The starting design is a 69-residue minibinder that lays its second and third helices against a lysozyme from Betaproteobacteria.

Target sequence: MALTNKQRAGWCAIAVTIVGGFEGLRQAAYLDPVGIPTICFGETKGVRMGQRATLAQCDAMLASSLQLANHAVDDCIRAPLPDYRRAALVSFAYNVGQTSLCGSTLARKLNAGDTLGGCDELLRWTYAKGIKLPGLVKRRQAERNLCLVGAT

Starting binder: DEESKKKLYKFLGKKNKVIAKGAKMLFENEGLKKKKLKFYAEIIKMLLKMIFGSEYDDKLDELFDEVLN

A model of the two together, with the target as the first chain:
Amino acid sequence: MALTNKQRAGWCAIAVTIVGGFEGLRQAAYLDPVGIPTICFGETKGVRMGQRATLAQCDAMLASSLQLANHAVDDCIRAPLPDYRRAALVSFAYNVGQTSLCGSTLARKLNAGDTLGGCDELLRWTYAKGIKLPGLVKRRQAERNLCLVGAT
Amino acid sequence: DEESKKKLYKFLGKKNKVIAKGAKMLFENEGLKKKKLKFYAEIIKMLLKMIFGSEYDDKLDELFDEVLN
């Protein structure tokens, strides 16, 4: 893993688990459920069918994409984030991108101090290209539960 | 102890190698106090139960318990 030891204790261990678990690992390009060429841990940018990647390339892509997703969280979310909630939002941003995160009702609710309402917004994000995907339903439930672990 | 950690990492790695790396990132962090380590471990165990399904709940409880206690 390209992530440093300084990043390991907090949200990084949790984020690697949830993103790695739901994205899985495919070293050869494949088509996702809506026909998008995909490789490694759910990477789609610039991916062509027939492409292959080594484990080291996939690990580097994951580390880079997690850092990008964390920057998106920092840009979009101004509320204090415990490590578990940061990891949930990083997993979400990894999947949907910064534009979607920043423009979301989730971001507005969290920034207004509505933690429960903000985390519950995750459950709405279950479509890709107009199709409701069971895998996204399961993932959003995991991300929402992680988001609210410390907010009983 | 090291044997309990090796058993956990081996089980996780057979299912998903990056999940095993995530567990190593947690349990190999010498700077975490035991209470925080247990808290994060319970979170990760919760996520793994959701990822793998209920079939492995007892095995995950056993493996994490051995590492934490």
């Amino acid at each position: 893993m390209a992530l440093t030891n300084k990043q390991r204790a907090g949200w990084c261990a949790i984020a690697v688990t949830i993103v790695g678990g739901f994205e899985g690992l495919r070293q050869a390009a494949y088509l996702d459920p809506v026909g998008i060429p995909t490789i490694c841990f759910g990477e789609t940018k610039g991916v062509r069918m027939g492409q292959r990647a080594t484990l080291a390339q996939c690990d580097a892509m994951l580390a880079s994409s997690l850092q990008l997703a964390n920057h998106a969280v920092d840009d979009c979310i101004r509320a204090p984030l415990p490590d578990y909630r940061r990891a949930a939002l990083v997993s979400f941003a990894y999947n949907v991108g910064q534009t979607s995160l920043c423009g979301s009702t989730l971001a507005r609710k969290l920034n207004a101090g509505d933690t429960l309402g903000g985390c519950d917004e995750l459950l709405r994000w279950t479509y890709a290209k107009g199709i409701k995907l069971p895998g996204l339903v399961k993932r959003r439930q995991a991300e929402r539960n992680l988001c609210l672990v410390g907010a009983t | 102890d090291e044997e309990s950690k090796k058993k956990l990492y081996k089980f996780l790695g057979k299912k998903n190698k990056v999940i095993a790396k995530g567990a190593k990132m947690l349990f190999e962090n010498e700077g975490l106090k035991k209470k925080k380590l247990k808290f994060y471990a319970e979170i990760i165990k919760m996520l793994l139960k959701m990822i793998f399904g209920s079939e492995y709940d007892d095995k995950l409880d056993e493996l994490f318990d051995e590492v934490l206690n």

Both binder helices rest on the target helix that runs from N5 to F22. On one side, helix 2 sets M25 against target R8, C12, A13 and V16, while its K21 forms a salt bridge with target D59. On the other, helix 3 presses a largely hydrophobic face against target I14, T17, I18, Y84, L146 and V149. The structures and outcomes described here all come from prediction, with nothing measured in the lab. Each mutant is built on, and compared with, the best design so far, called the baseline.

L32M/F39W/I44H/L48N is predicted to bind far more weakly. Binder F39 lay against target Y84 and V149, I44 against target A13, and L48 against target T17. The mutant cannot be placed reliably, so there are no new contacts to read. Putting polar histidine and asparagine into the greasy face of helix 3 is a plausible cause.

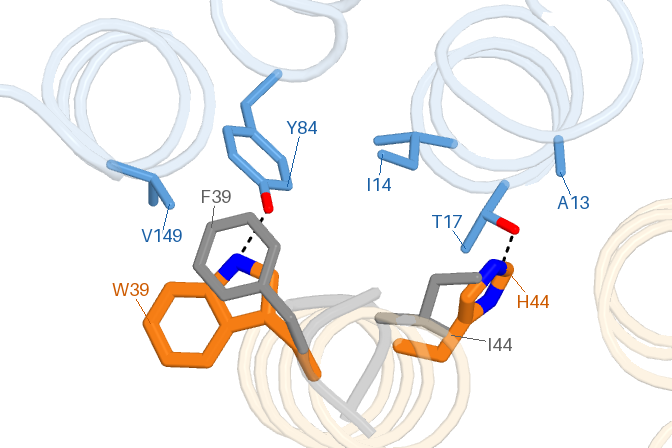
Binder I44H and F39W near target A13, I14, Y84 and V149, with old side chains gray, new ones orange and target residues blue. The close-ups each come from a single predicted structure, whose polar contacts are dashed; only those that persist from model to model count as bonds in the text.

With L32V/I51E, predicted affinity falls sharply, and no trustworthy binding mode remains. Binder L32 only grazed target A9, whereas I51 sat on target G21 and F22, its backbone hydrogen-bonded to target K138. The glutamate is the likelier culprit, since moving a carboxylate from water onto a nonpolar surface is costly.

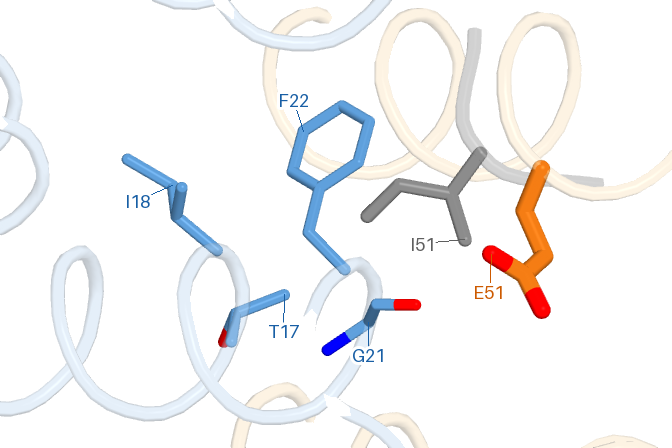
Binder I51E beside target T17, I18, G21 and F22.

V18L/Y40W gives a large predicted loss. Binder V18 fitted against target G20 and F41, and Y40 covered target I14 while hydrogen-bonding to target D83. Both replacements are bulkier, which suggests crowding, though the modelled complex is too uncertain to show it.

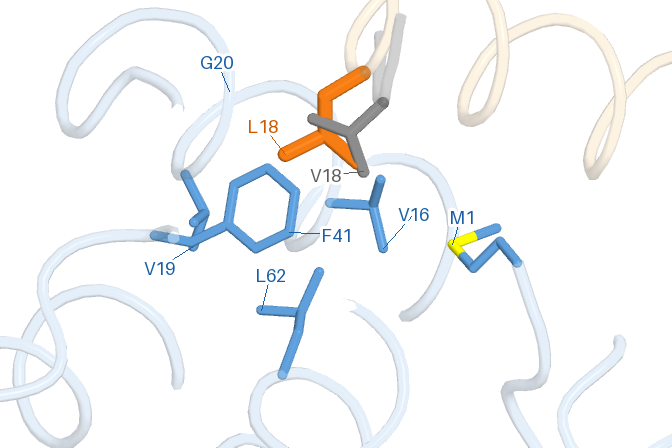
Binder V18L among target V16, V19, G20, F41 and L62.

M25F/E28Q is inferior by the score. Where binder M25 spread along the target helix, the phenylalanine merely brushes target R8, and position 28 has no lasting contact in either form. Helix 3 picks up packing on target I14 and T17 without making up the difference. A flexible methionine probably follows this surface better than a rigid ring.

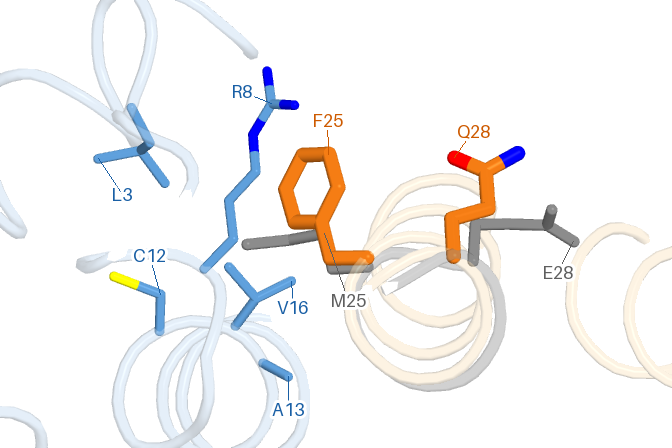
Binder M25F and E28Q with target R8, C12, A13 and V16.

For L26F/L48R, predicted binding is much weaker. Binder L26 was just within reach of target A13, and L48 rested on target T17. The mutant has no dependable placement, but a ring and a long charged side chain may both be hard to fit so close to the target helix.

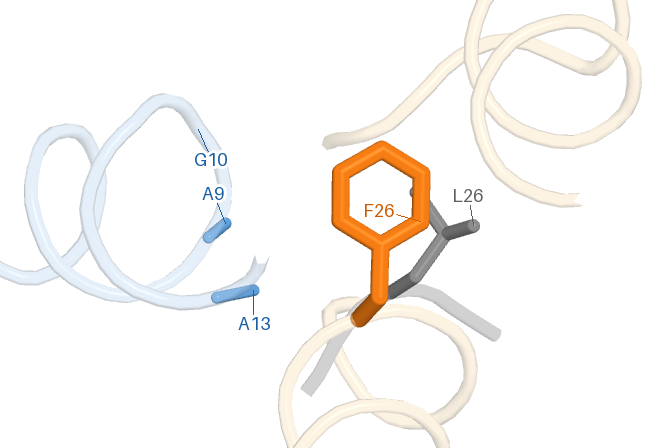
Binder L26F opposite target A9, G10 and A13.

N16L/K17Q/L48M/I51A is far inferior by the score, and its docking is unresolved. Binder N16 hydrogen-bonded to the backbone of target G20, which a leucine side chain cannot do, and alanine offers little of the surface I51 laid on target G21 and F22. Either could matter, as could the milder substitutions facing target L55 and T17.

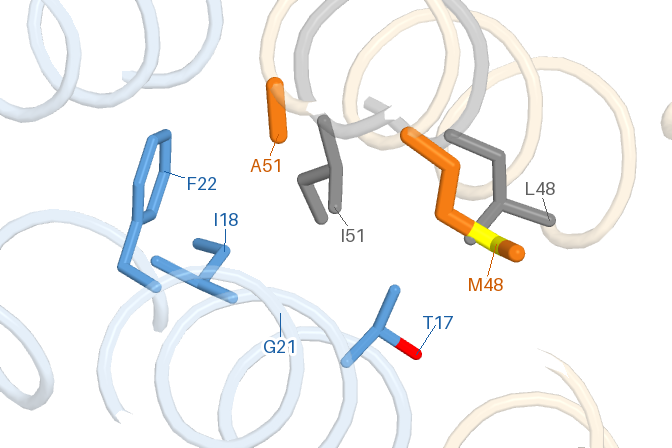
Binder I51A and L48M near target T17, I18, G21 and F22.

L32F/K36E is predicted to bind more tightly. The binder's loop leucine hardly reached target A9, but phenylalanine lies against both target K6 and A9. Binder K36 had no stable partner, whereas glutamate packs against target K6 and forms a salt bridge with it. Binder N29 loosens from target A9, and I51 adds contact with target T17. The pair seems to suit both parts of a lysine, the hydrocarbon stem and the charged tip. Both substitutions enter the baseline.

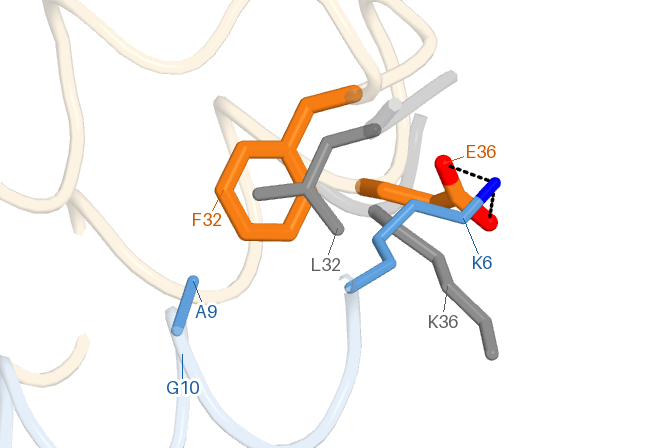
Binder L32F and K36E around target K6, A9 and G10.

K21L/E36M/L47K/L48F brings a steep predicted loss and leaves no credible arrangement of the complex. It removes the binder's charged partners for target D59 and K6, and puts lysine where L47 nestled against target I18 and L146. Forfeiting salt bridges while burying a charge would be expected to hurt.

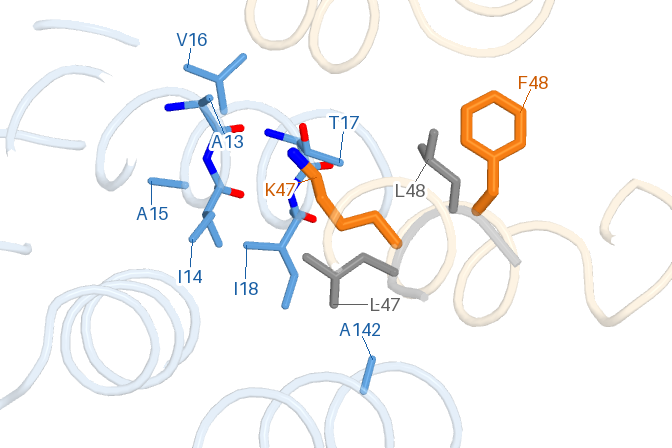
Binder L47K and L48F, overlaid on the earlier design's pose, near target I14, T17, I18 and A142.

With K17Y/V18G/L26V/M50Q, predicted affinity rises. Binder K17 only skimmed target L55, but tyrosine packs against target L25, F41, L55 and D59 and hydrogen-bonds to that aspartate. Glycine at 18 gives up valine's packing on target G20 and F41, perhaps letting helix 2 settle closer, since binder N16 gains a hydrogen bond to the backbone of target G21 and binder K21 now leans on target V16. Binder Q50 trades methionine's contacts with target K138 and Q141 for packing and a hydrogen bond at target N145, while position 26 stays marginal. All four are carried forward, their separate contributions unknown.

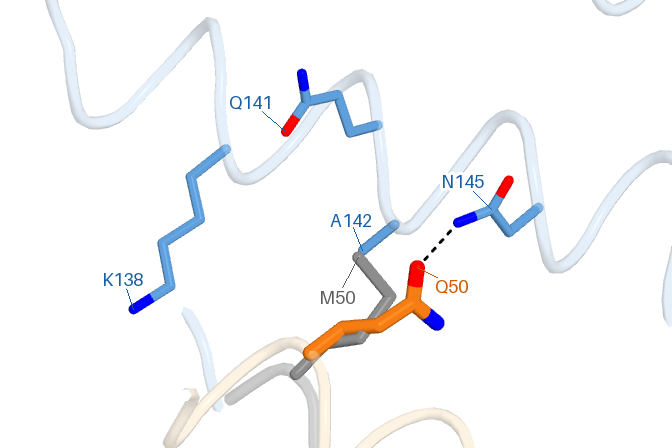
Binder M50Q beside target K138, Q141, A142 and N145.

G18V/E36L/F39W/M46F is predicted to bind much more weakly. Valine again meets target G20 and F41, and the contacts just gained by binder N16 and K21 disappear, as if it props the helix away. Binder L36 loses the salt bridge to target K6. The ring at 46 moves to target N145, abandoning L146 and V149, while binder W39 stays on target Y84.

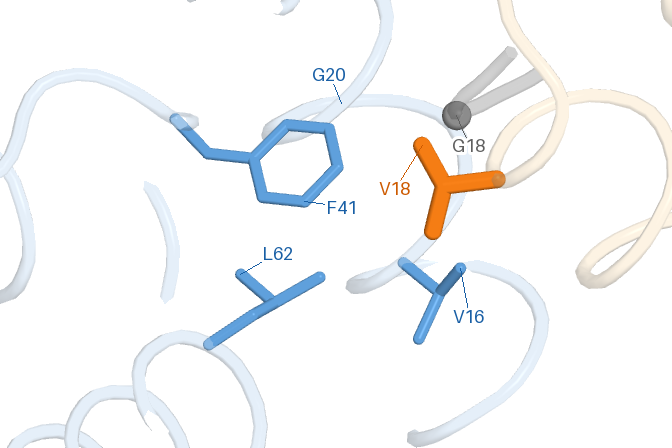
Binder G18V facing target V16, G20, F41 and L62.

Predicted affinity falls a long way with G18T/I19N/N29P/I44L. Binder I19 had lain on target G21 and I44 on target T17, while G18 and N29 touched only lightly. Without a reliable model of this complex, the contacts cannot explain the result. Branching at 18 and a polar group at 19 are reasonable suspects.

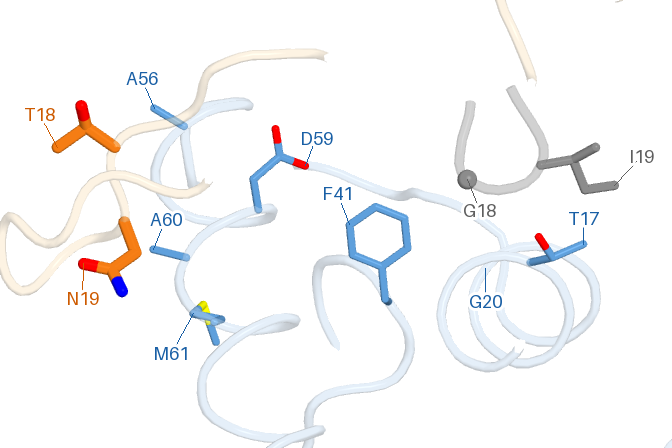
Binder G18T and I19N, superimposed on the earlier design's pose, with target T17, G20, F41 and D59.

K6E/I19V/N29F/Y40F is superior by the score. Binder F29 covers target N5, K6 and A9, where asparagine scarcely made contact. Binder F40 keeps tyrosine's packing on target G10, I14 and D83 without the hydrogen bond, so that bond appears dispensable. Position 19 shifts from target G21 to T17, and the binder's own residue 6 stays clear of the interface. Binder I43 and I44 gain packing on target Y84 and I14 respectively, though target K6 loses a hydrogen bond to the binder's G31 backbone and its packing with E36. Broader nonpolar contact may explain the gain, and the whole set joins the baseline.

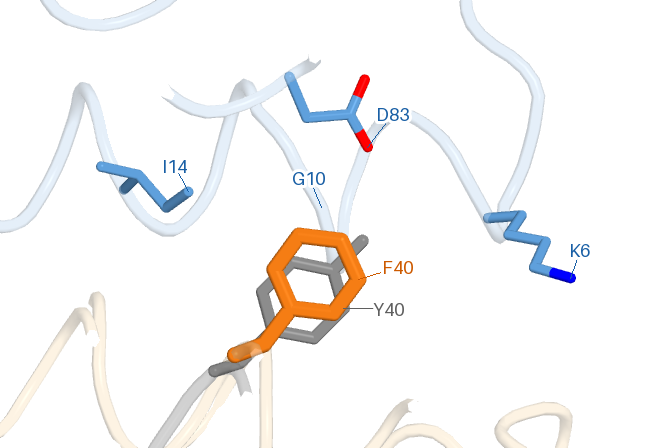
Binder Y40F next to target K6, G10, I14 and D83.

N16L/V19T/G22Y/E36T produces a large predicted loss. Binder L16 touches target G20 and G21 but no longer hydrogen-bonds to them, T19 lets go of target T17, and T36 drops the salt bridge to target K6. The new tyrosine reaches target A13 and V16, apparently at the expense of binder M25, which loses target C12 and A13.

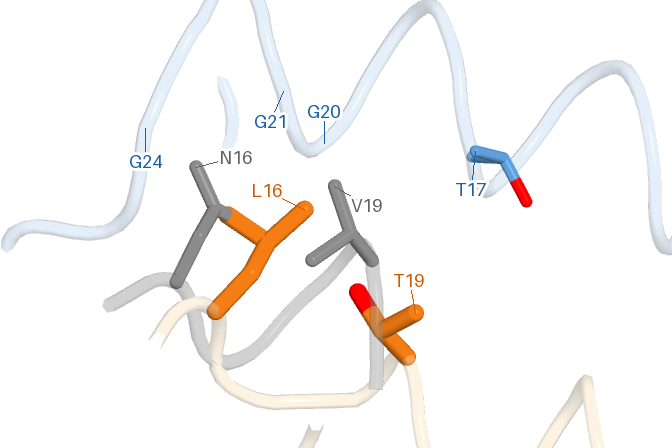
Binder N16L and V19T alongside target T17, G20, G21 and G24.

By the score, N16S/V26I/I43F/M46L is far inferior. The shorter serine misses the hydrogen bonds to target G20 and G21, and binder L46 loses methionine's hold on target L146 and V149. Binder F43 exchanges target Y84 and V149 for T17 and L146, while nearby F40 slips off target G10 and D83, suggesting that the ring disturbs the seating of helix 3. Firmer contact between binder I26 and target A13 does not compensate.

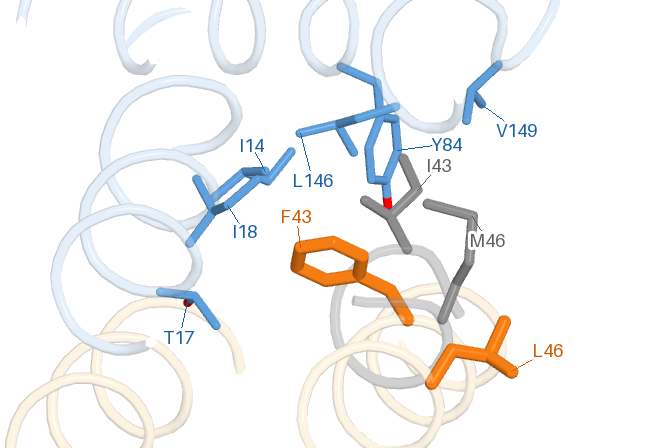
Binder I43F and M46L amid target I14, T17, Y84, L146 and V149.

N16S/M25F/F40W/Q50E is predicted to bind far more weakly. Tryptophan extends to target W11 and Y84, but binder F39 and I43 both lose that tyrosine, so the larger ring may be displacing its neighbours. Binder S16 bonds to target G20 but not G21, F25 gives up target C12, and E50 keeps the hydrogen bond to target N145 without the packing.

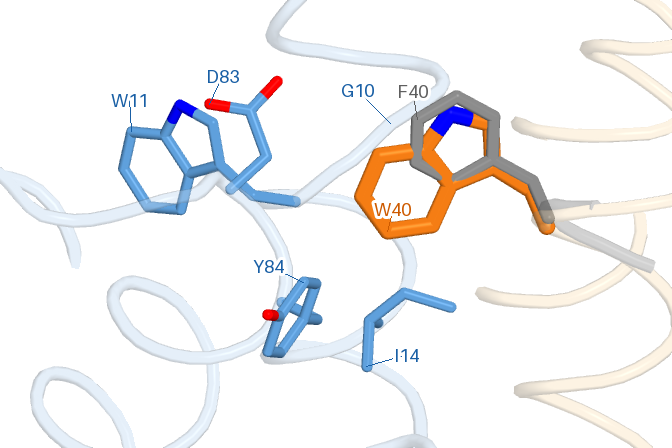
Binder F40W with target G10, W11, I14, D83 and Y84.

M25K/F29D gives a predicted loss. Lysine still lies on target A13 and V16, presumably through its hydrocarbon stem, but misses C12. Aspartate leaves the patch on target N5, K6 and A9 that phenylalanine covered, and binder F32 comes off target K6 too. The loop seems to need nonpolar bulk here.

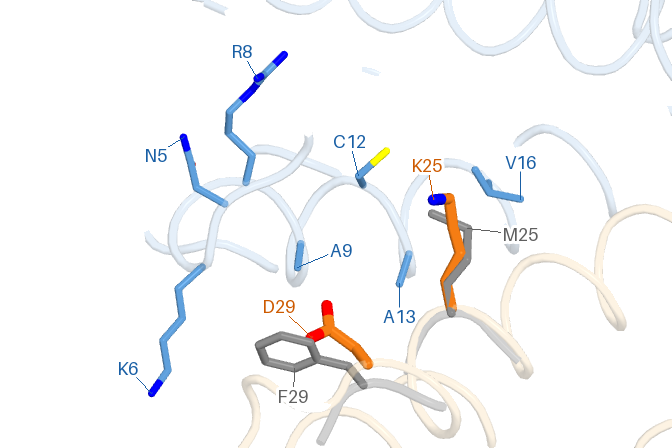
Binder M25K and F29D along target N5, K6, A9, C12, A13 and V16.

Under G18V/M25V, predicted affinity falls steeply. Binder V18 returns to target G20 and F41, and again N16 loses its bond to target G21 and K21 its packing on target V16. Binder Y17 also leaves target L55. The recurrence supports the idea that valine acts as a wedge, although binder V25 may share the blame, reaching target A9 and A13 but no longer C12 or V16.

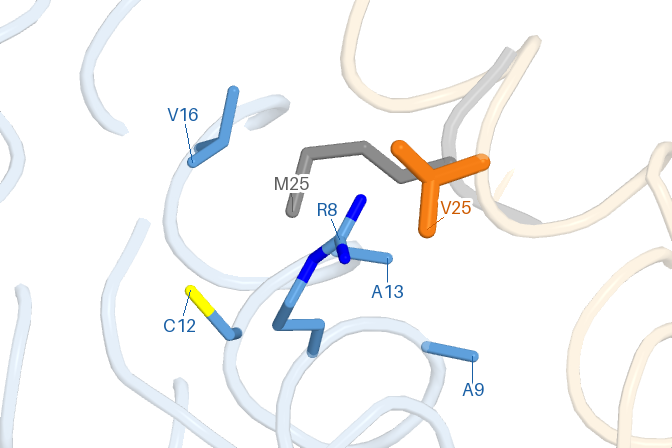
Binder M25V against target R8, A9, C12, A13 and V16.

G13A/Y17K/F32K/F40Y is predicted to bind more weakly. Of tyrosine's partners, binder K17 retains only target L25. Binder K32 keeps target A9 but loses target K6, and E36's salt bridge goes as well, possibly because like charges now sit together. Binder Y40 restores the hydrogen bond to target D83 without rescuing the mutant, and position 13 remains outside the interface.

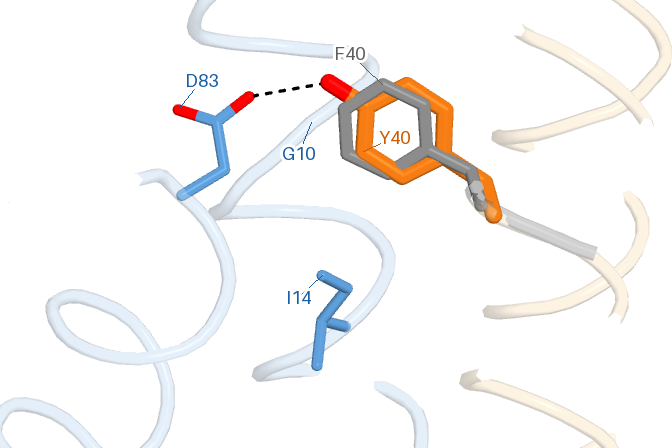
Binder F40Y near target G10, I14 and D83.

F29D/F39M/F40A/I51L shows a heavy predicted loss. Binder D29 disengages from target N5, K6 and A9, and A40 from target G10, I14 and D83. By comparison, binder M39 still meets target Y84, and L51 keeps isoleucine's contacts apart from target T17. The missing rings at 29 and 40 are therefore the likeliest explanation.

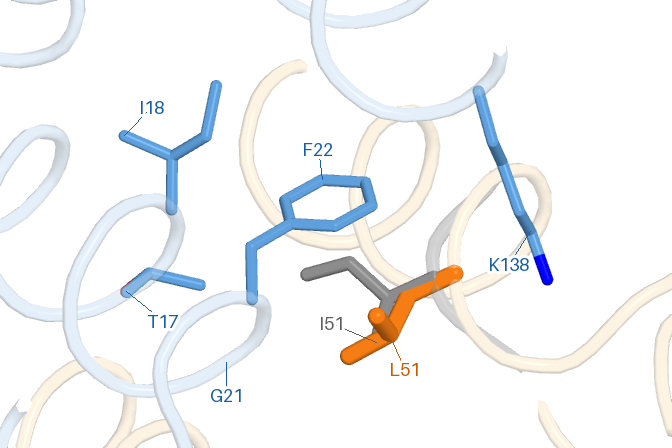
Binder I51L beside target T17, G21, F22 and K138.

The best design overall is the baseline established by K6E/I19V/N29F/Y40F, which also carries L32F/K36E and K17Y/V18G/L26V/M50Q. It is predicted to bind far more tightly than the starting design, and its interface is modelled with confidence.

Final binder: DEESKEKLYKFLGKKNYGVAKGAKMVFEFEGFKKKELKFFAEIIKMLLKQIFGSEYDDKLDELFDEVLN

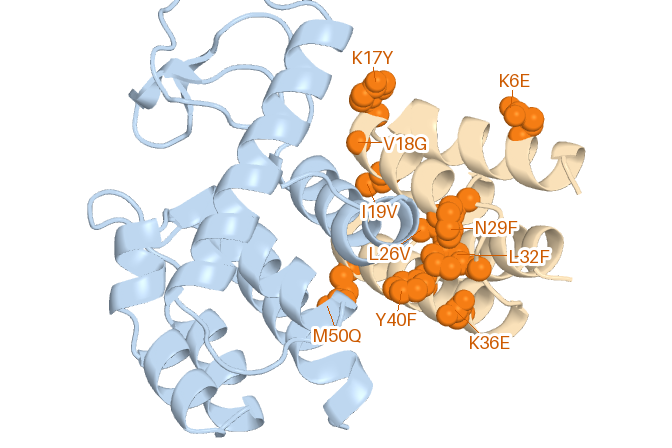
The whole final complex, with the target pale blue, the binder pale orange and side chains that differ from the start as orange spheres.

Because every mutant combines substitutions, the preferences at single positions are inferences. The predictions favor a binder that grips the target's N5 to F22 helix from both sides. On binder helix 3, that means a hydrophobic face of F39, F40, I43, I44, M46, L47 and I51, with Q50 hydrogen-bonding to target N145. Around helix 2, it means asparagine at 16 for the target backbone, tyrosine at 17 and lysine at 21 for target D59 and its surroundings, glycine at 18 for a close approach, a modest nonpolar residue at 19 and a flexible methionine at 25. Target K6 and A9 are best served by binder rings at 29 and 32, with an acid at 36 to pair with the lysine. The predictions disfavor charged or polar groups in the nonpolar face of helix 3, extra bulk at 18, 22, 40 or 43, and substitutions that strip away the aromatic packing, the salt bridges or the hydrogen bonds to the target backbone.